Minibinder variants against a pyruvate/ketoisovalerate oxidoreductase domain

A tryptophan beside a glycine-rich loop marks this site on the target, a bacterial pyruvate/ketoisovalerate oxidoreductase catalytic domain-containing protein. The binder has 88 residues. All structures and effects of sequence changes described here are computed, not measured.

Target sequence: MKNYYDIYIVGVGGQGILTIADIITLTAAKKGIDVNYYPTKGMAQRGGFVKAQLRIGRSADTFGPSIPKGGADLIVSMELSETLKAIRYAKKGADFVVLGTHWEPTAVMLGKAPYPEEEIVIDEIKKAGGMVSFLSPANVPEYARENLYTLGAIFAHSKLSGIFTQEEIEQVIEERWPSVAEGNLKGFRAGLEAVVIN

Starting binder: MKEMTDEELIKYLQDRGVDIDEFLKLNGQEFIEHFLAFMKKNGLPQLSKPPPIHVSGSVKSPKEKLAPFLIYDELMVQMLDLWKKYRR

Modelled complex:
Amino acid sequence: MKNYYDIYIVGVGGQGILTIADIITLTAAKKGIDVNYYPTKGMAQRGGFVKAQLRIGRSADTFGPSIPKGGADLIVSMELSETLKAIRYAKKGADFVVLGTHWEPTAVMLGKAPYPEEEIVIDEIKKAGGMVSFLSPANVPEYARENLYTLGAIFAHSKLSGIFTQEEIEQVIEERWPSVAEGNLKGFRAGLEAVVIN
Amino acid sequence: MKEMTDEELIKYLQDRGVDIDEFLKLNGQEFIEHFLAFMKKNGLPQLSKPPPIHVSGSVKSPKEKLAPFLIYDELMVQMLDLWKKYRR
């Protein structure tokens, strides 16, 4: 087994980001790899923000469940504004996979802060030394759930493919939701081929 | 948790005290508050301070440990989809 891989995931409720974390955790378990999984609400509790931290390959006997600031190998974001808050957790050179969703119920609830421009978020990632792969929500096919599309992009644009094969991840998707496996696999595969902005 | 049809989800919610007509009139902030209250009232998983989950490489299947987070996430997705489809 290769060394450790720490993933910091942010988004909002209703986008299925915990499902991404579940798929990765289940895949690691089938492969006999230790994982620490810490799902929490994000900093803006009233907006329904959710985060998940995955520490792959780390024994719980030696390592805590939280990724230290500057410790994440991969940042995944499915909500554009939450991306800025996640930057402080990234290693220099970390991969960022960002689905640029504006989540309307959260934005209405917050009310007062301007919503950051996509261009500014990308620039801030680059200033922090991150390697950004930005996904436009408009490119997500109608048949695809955003979470599986994003997982495909994660596989294509991070070092996750050095830990798991495409087949290993797809087997988990199929086994977890057999009645909707075909649609879920199509969504994941569309994400593998997603057009990204760097 | 299995994906429910709209009819099944409506029945599931009604069985747990949700007035569908009022639910469909909620705005986005009210929806979030309603979802969190619904989860609490019905003894369903809440993510306010979940314990960390450790999965050893020797564990056969971690599904039971992961189930609360999957239930939360899948139910939020389904309720949000229903609300978006039919809201007034």
């Amino acid at each position: 087994m290769k060394n450790y891989y720490d993933i910091y995931i942010v988004g909002v409720g209703g986008q299925g980001i915990l499902t991404i974390a579940d798929i990765i955790t289940l895949t690691a378990a089938k492969k006999g790899i230790d994982v620490n999984y810490y799902p929490t609400k994000g900093m803006a509790q009233r907006g329904g923000f959710v985060k998940a931290q995955l520490r792959i390959g780390r024994s719980a006997d030696t390592f805590g469940p939280s990724i230290p600031k500057g410790g994440a190998d991969l940042i995944v974001s499915m909500e554009l504004s939450e991306t800025l808050k996640a930057i402080r957790y990234a290693k220099k050179g970390a991969d960022f996979v960002v689905l640029g969703t504006h989540w309307e119920p959260t934005a209405v609830m917050l009310g007062k802060a301007p919503y950051p421009e996509e261009e500014i978020v990308i620039d801030e990632i680059k200033k922090a030394g991150g390697m950004v792969s930005f996904l436009s929500p408009a490119n997500v096919p109608e048949y695809a759930r955003e979470n599986l599309y994003t997982l495909g992009a994660i596989f294509a644009h991070s070092k996750l493919s050095g830990i798991f094969t495409q087949e290993e991840i797809e087997q988990v998707i199929e086994e977890r939701w057999p009645s909707v496996a075909e649609g879920n696999l199509k969504g994941f595969r569309a994400g593998l081929e997603a057009v990204v902005i760097n | 948790m299995k994906e429910m049809t709209d009819e099944e989800l409506i029945k599931y919610l009604q069985d747990r005290g949700v007035d569908i007509d009022e639910f469909l009139k909620l705005n986005g902030q009210e929806f979030i508050e309603h979802f969190l209250a619904f989860m609490k009232k019905n003894g369903l998983p809440q993510l306010s301070k979940p314990p960390p989950i450790h999965v050893s490489g020797s564990v056969k299947s971690p599904k039971e440990k992961l189930a609360p987070f999957l239930i939360y996430d899948e139910l939020m997705v389904q309720m949000l989809d229903l609300w978006k489809k039919y809201r007034r």

Each variant is built on the current lead, initially the starting binder, and compared with it. Replacements always refer to binder residues.

1. Leu66Val shortens a side chain in binder helix 4, whose contacts are unknown because the starting binder cannot be placed reliably on the target. Predicted association is disfavored relative to the current lead. The variant cannot be placed either, so no contact explains the result.

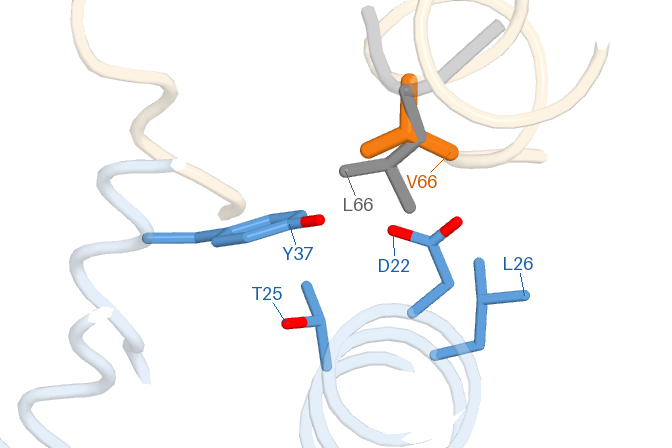
Leu66Val, with the old side chain in gray, the new one in orange, and target Asp22, Thr25, Leu26 and Tyr37 in blue. In every panel, a dashed line is a polar contact in that particular model; the text goes by what most predictions agree on, which may be fewer bonds.

2. Leu66Trp puts a large aromatic ring at the same position. The variant is predicted to underperform the current lead. Its placement is also uncertain, leaving the cause open, and Leu66 stays.

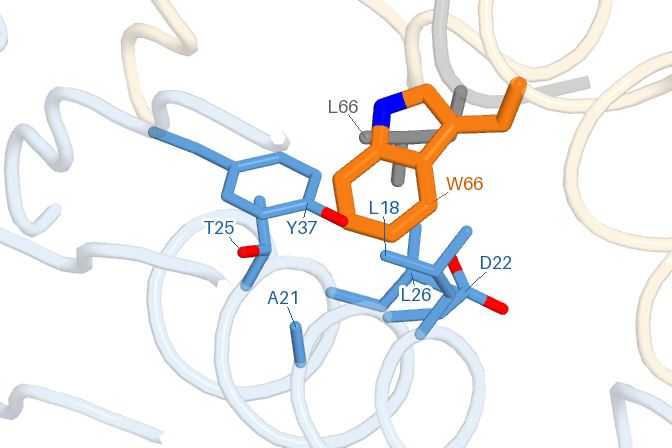
Leu66Trp near target Leu18, Asp22, Leu26 and Tyr37.

3. Val55Asn puts a polar amide in binder strand 1, where the valine's contacts are likewise undefined. The replacement is expected to be detrimental to binding. There is no dependable complex to interpret, although asparagine generally suits strands less well than valine.

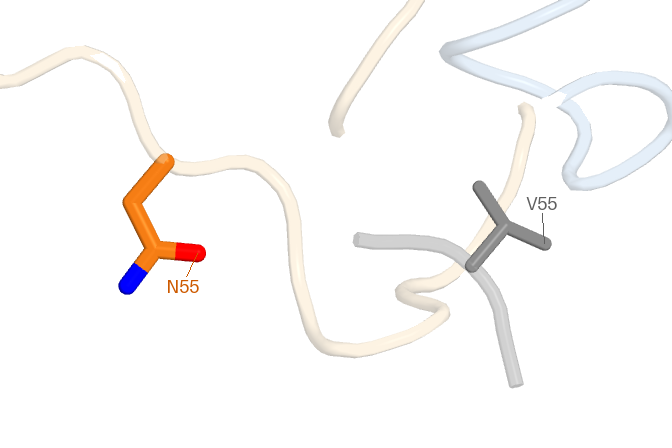
Val55Asn, with the old binder overlaid on the new pose and no target residue near enough to draw.

4. Ile32His replaces an aliphatic side chain in binder helix 3, again with no established partners. Predicted association is strongly favored over the current lead. The binder now has a defined position, with His32 hydrogen bonding to the backbone of target Gly13 and resting against Gly13, Gly48 and Trp103. Glycines leave their backbone accessible, which probably suits a flat ring able to hydrogen bond. His32 is carried forward.

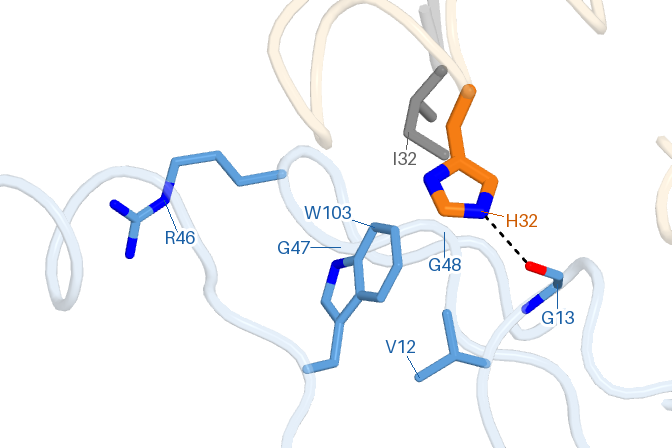
Ile32His among target Gly13, Gly47, Gly48 and Trp103.

5. Leu70Arg changes a helix 4 leucine that lies against target Thr19, Asp22 and Arg176. In the prediction, the variant outperforms the current lead. Arg70 forms a salt bridge with target Asp22, which plausibly outweighs the nearby positive charge of Arg176. Binder Pro50 also loses contact with target Pro39, and binder Asp73 loses its hydrogen bond to the target Leu18 backbone. Arg70 is kept.

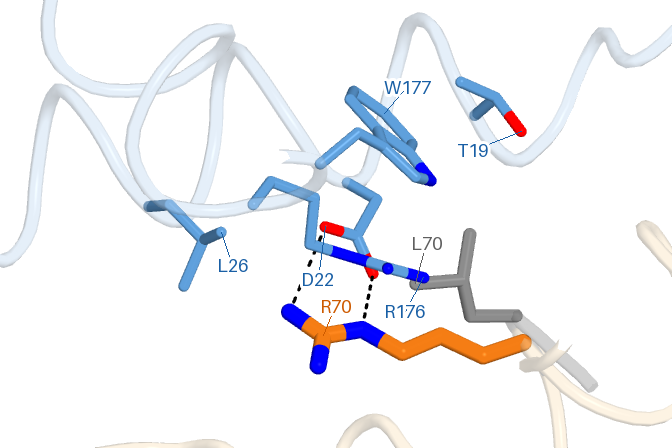
Leu70Arg near target Thr19, Asp22 and Arg176.

6. Val55Lys replaces a valine that now touches target Ala29 and Val35 and shares a backbone hydrogen bond with the latter. The replacement is expected to be highly detrimental to binding. The binder no longer has a reliable placement. A long, charged side chain probably fits this nonpolar patch poorly and may disturb the strand pairing.

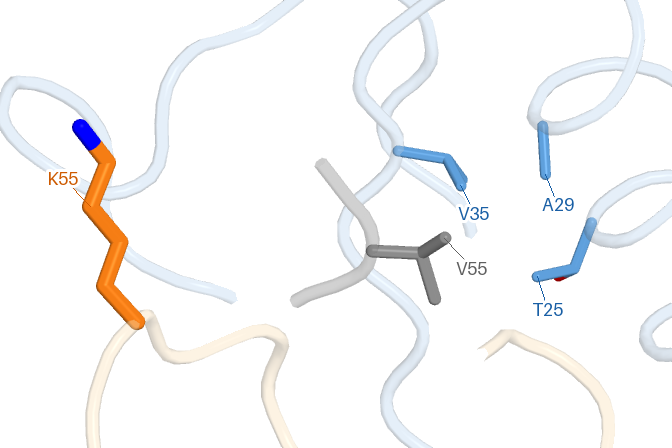
Val55Lys overlaid on the earlier pose, with target Thr25, Ala29 and Val35.

7. His32Asn/Arg70Gln alters both the histidine bonded to target Gly13 and the arginine paired with target Asp22. Modelled association is strongly disfavored relative to the current lead. Asn32 bonds to the target Gly47 backbone instead, and Gln70 trades the salt bridge for a hydrogen bond to target Arg176. Binder Pro50 and Asp73 regain their earlier contacts, while binder Leu47 leaves target Leu18 and binder Trp83 leaves target Trp103. Losing either the ring or the charge could be responsible.

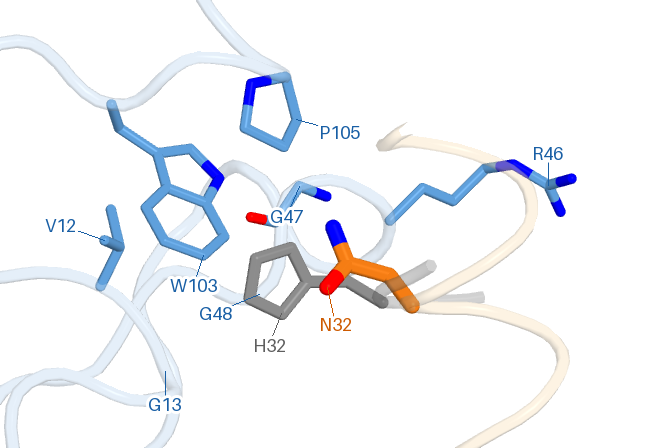
His32Asn near target Gly13, Gly47, Gly48 and Trp103.

8. His32Gln changes only the histidine, which contacts target Gly13, Gly47, Gly48 and Trp103. The variant is computed to underperform the current lead by a wide margin. Gln32 retains the last three neighbors but loses Gly13 and its hydrogen bond. Polarity alone seems insufficient without the geometry of the ring.

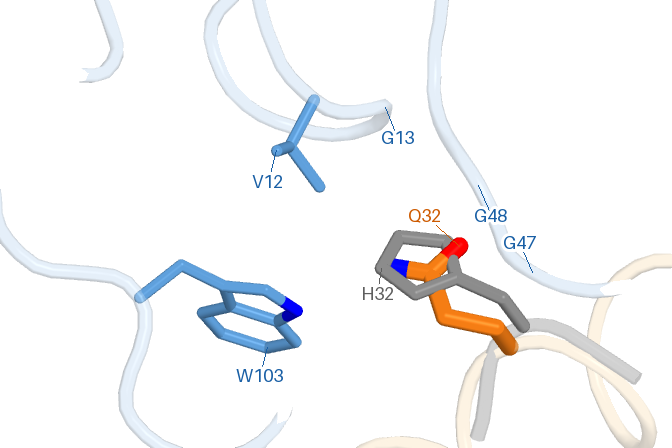
His32Gln with target Gly13, Gly47, Gly48 and Trp103.

9. Phe69Ala/Leu80Phe changes two helix 4 residues, the first touching target Pro39 and the second target Gly14 and Trp103. The pair is expected to be beneficial for binding. Both new residues keep those partners. Binder Ile53 gains contact with target Pro39, while binder Leu47 and Pro62 lose target Leu18 and Ala29, respectively. Aromatic packing at position 80 or extra room at 69 may help, but their effects cannot be separated. Both are carried forward.

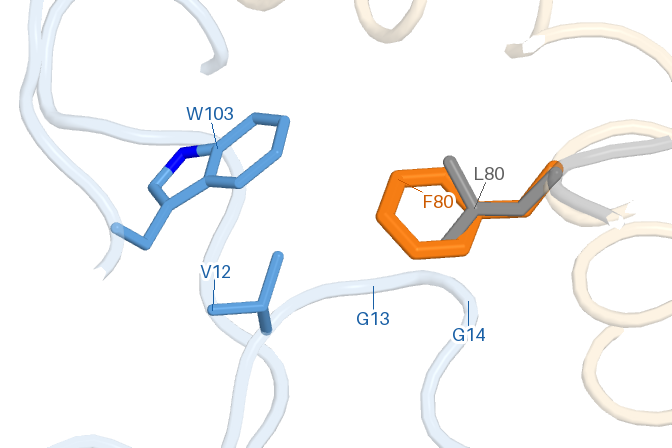
Leu80Phe beside target Gly13, Gly14 and Trp103.

10. Glu74Asp shortens a helix 4 residue that forms a salt bridge with target Arg176. Predicted association is on par with the current lead. Asp74 makes the same bridge, suggesting that charge matters more than reach here. The lead retains Glu74.

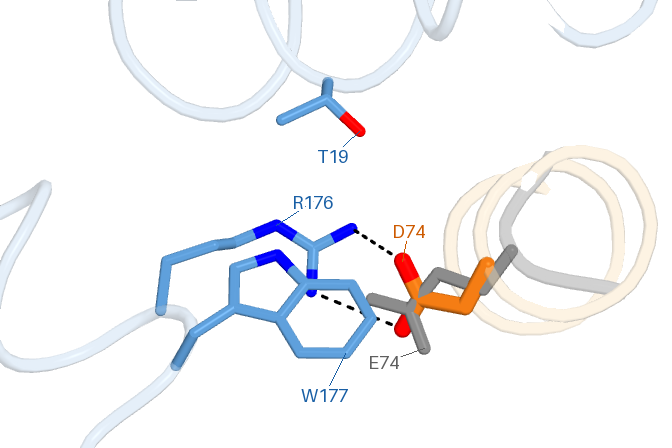
Glu74Asp near target Thr19, Arg176 and Trp177.

11. His32Glu/Leu66Asn replaces the histidine at target Gly13 and Trp103, along with a leucine that now sits against target Leu26 and Tyr37. The variant is predicted to fall far below the current lead. No trustworthy complex emerges. A carboxylate near backbone carbonyls and an amide on a hydrophobic patch could each be costly, and neither can be singled out.

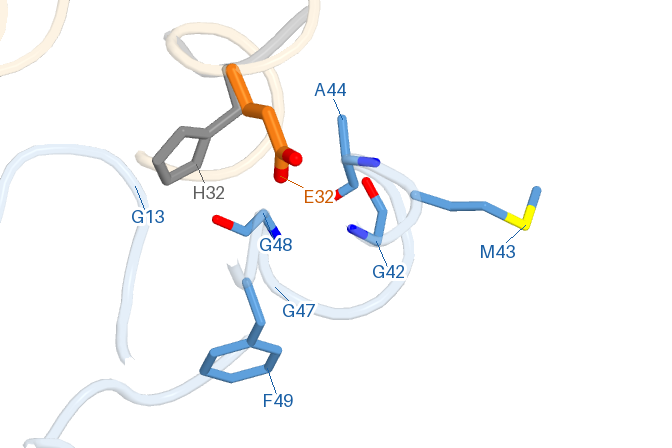
His32Glu overlaid on the earlier pose, with target Gly13, Ala44, Gly47 and Gly48.

12. Leu66Tyr changes only that leucine beside target Leu26 and Tyr37. The replacement is expected to harm binding severely. The binder's position becomes uncertain. Together with the valine and tryptophan variants, this suggests a space suited to leucine's size and shape.

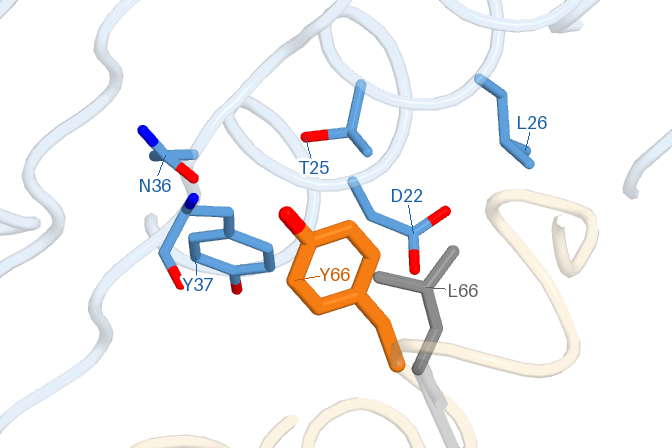
Leu66Tyr overlaid on the earlier pose, with target Asp22, Thr25, Leu26 and Tyr37.

13. Ile53Met alters a strand 1 residue that pairs with the backbone of target Tyr37 and touches both Tyr37 and Pro39. Computed association is heavily disfavored relative to the current lead. The new contacts cannot be assigned reliably. Methionine is hydrophobic but flexible, and lacks the beta branching that probably steadies this strand.

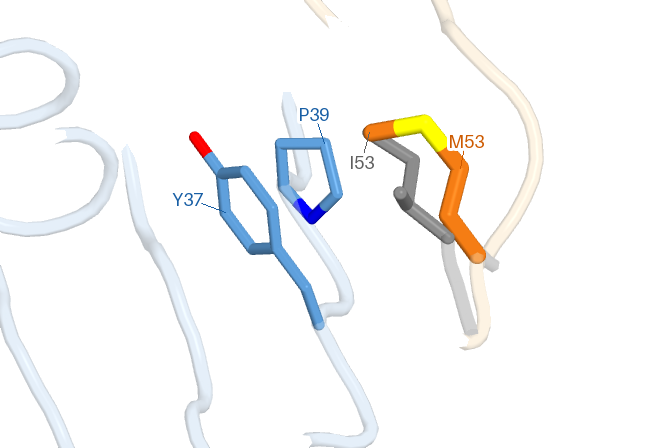
Ile53Met beside target Tyr37 and Pro39.

14. Phe80Met removes the ring lying against target Gly14 and Trp103. In the prediction, the variant roughly matches the current lead. Met80 covers the same residues, so a sizable nonpolar side chain appears sufficient without being aromatic. Phe80 stays.

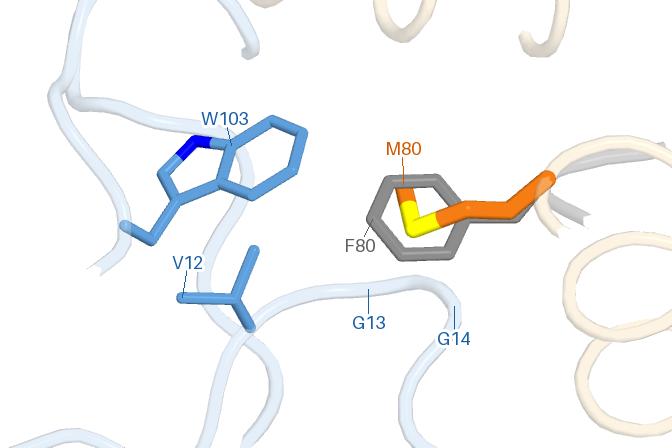
Phe80Met near target Gly13, Gly14 and Trp103.

15. Gly57Leu adds a side chain to a loop residue whose backbone hydrogen bonds to target Asp34. The expected effect on binding is strongly detrimental. The complex is no longer well defined. The loop may need backbone angles that favor glycine, or may lack room for leucine.

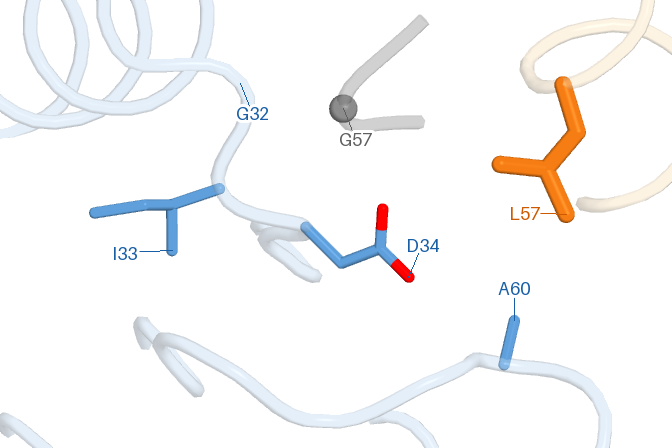
Gly57Leu overlaid on the earlier pose, with target Gly32, Ile33, Asp34 and Ala60.

16. Pro50Ile replaces a loop proline that only grazes target Tyr38 and Pro39. Predicted association is favored over the current lead. Ile50 is just as peripheral, but binder Leu47 now settles against target Pro39, Thr40 and Val50. Binder Leu36, Ile53 and Val55 lose contact with target Lys41, Pro39 and Thr25, respectively. The benefit is probably indirect, with the loop rearranging once proline's constraint is gone. Ile50 is kept.

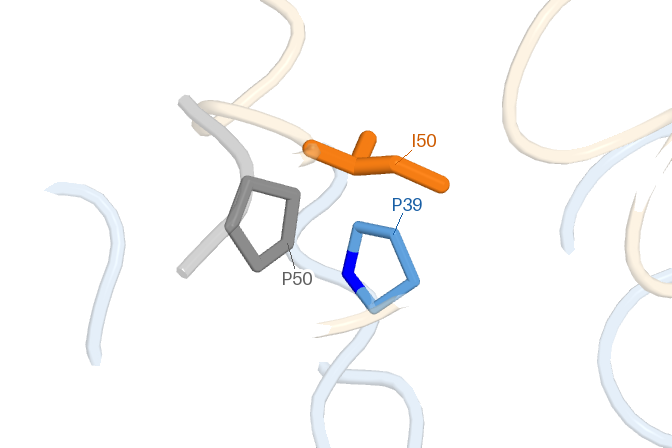
Pro50Ile beside target Pro39.

17. Ile53Gln puts a polar side chain on the residue that still pairs with and leans against target Tyr37. The variant is predicted to underperform the current lead greatly. It has no dependable placement. As with methionine, the loss of a beta-branched side chain may undermine the strand pairing.

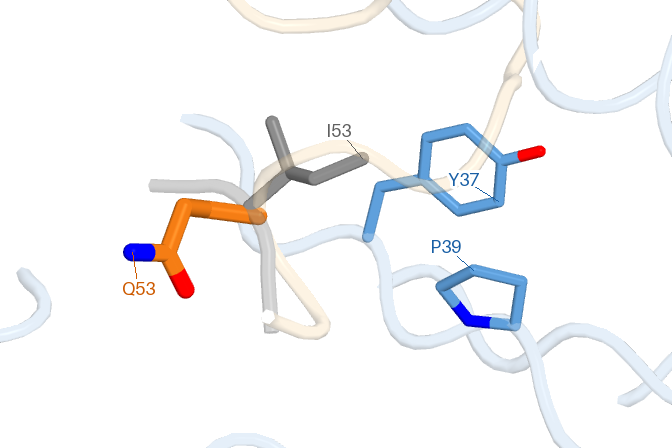
Ile53Gln overlaid on the earlier pose, with target Tyr37 and Pro39.

The best design overall is variant 16, which carries Ile32His/Pro50Ile/Phe69Ala/Leu70Arg/Leu80Phe. Its predicted binding is far better than that of the starting binder, and its interface is modelled with confidence.

Final binder: MKEMTDEELIKYLQDRGVDIDEFLKLNGQEFHEHFLAFMKKNGLPQLSKIPPIHVSGSVKSPKEKLAPARIYDELMVQMFDLWKKYRR

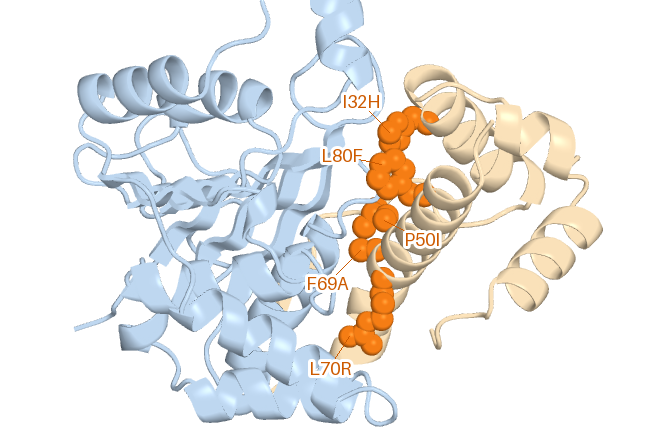
The final complex, with the target in pale blue, the binder in pale orange, and side chains that differ from the start as orange spheres.

At the target's glycine-rich loop and Trp103, the predictions favor histidine at binder position 32, where it combines ring packing with a hydrogen bond to the target backbone. Either phenylalanine or methionine serves at position 80. Target Asp22 and Arg176 are best met by complementary charges, with arginine at binder position 70 and either acidic residue at 74.

Along the target strand that includes Val35 and Tyr37, the predictions favor a paired binder strand with beta-branched, nonpolar Ile53 and Val55, followed by Gly57 and flanked by Leu66. Isoleucine is preferred to proline at binder position 50, apparently because it lets Leu47 pack, and position 69 can be as small as alanine, at least alongside Phe80. The predictions disfavor isoleucine or glutamine at binder position 32, flexible or polar replacements at 53 and 55, bulk at 57, and valine or large aromatic rings at 66.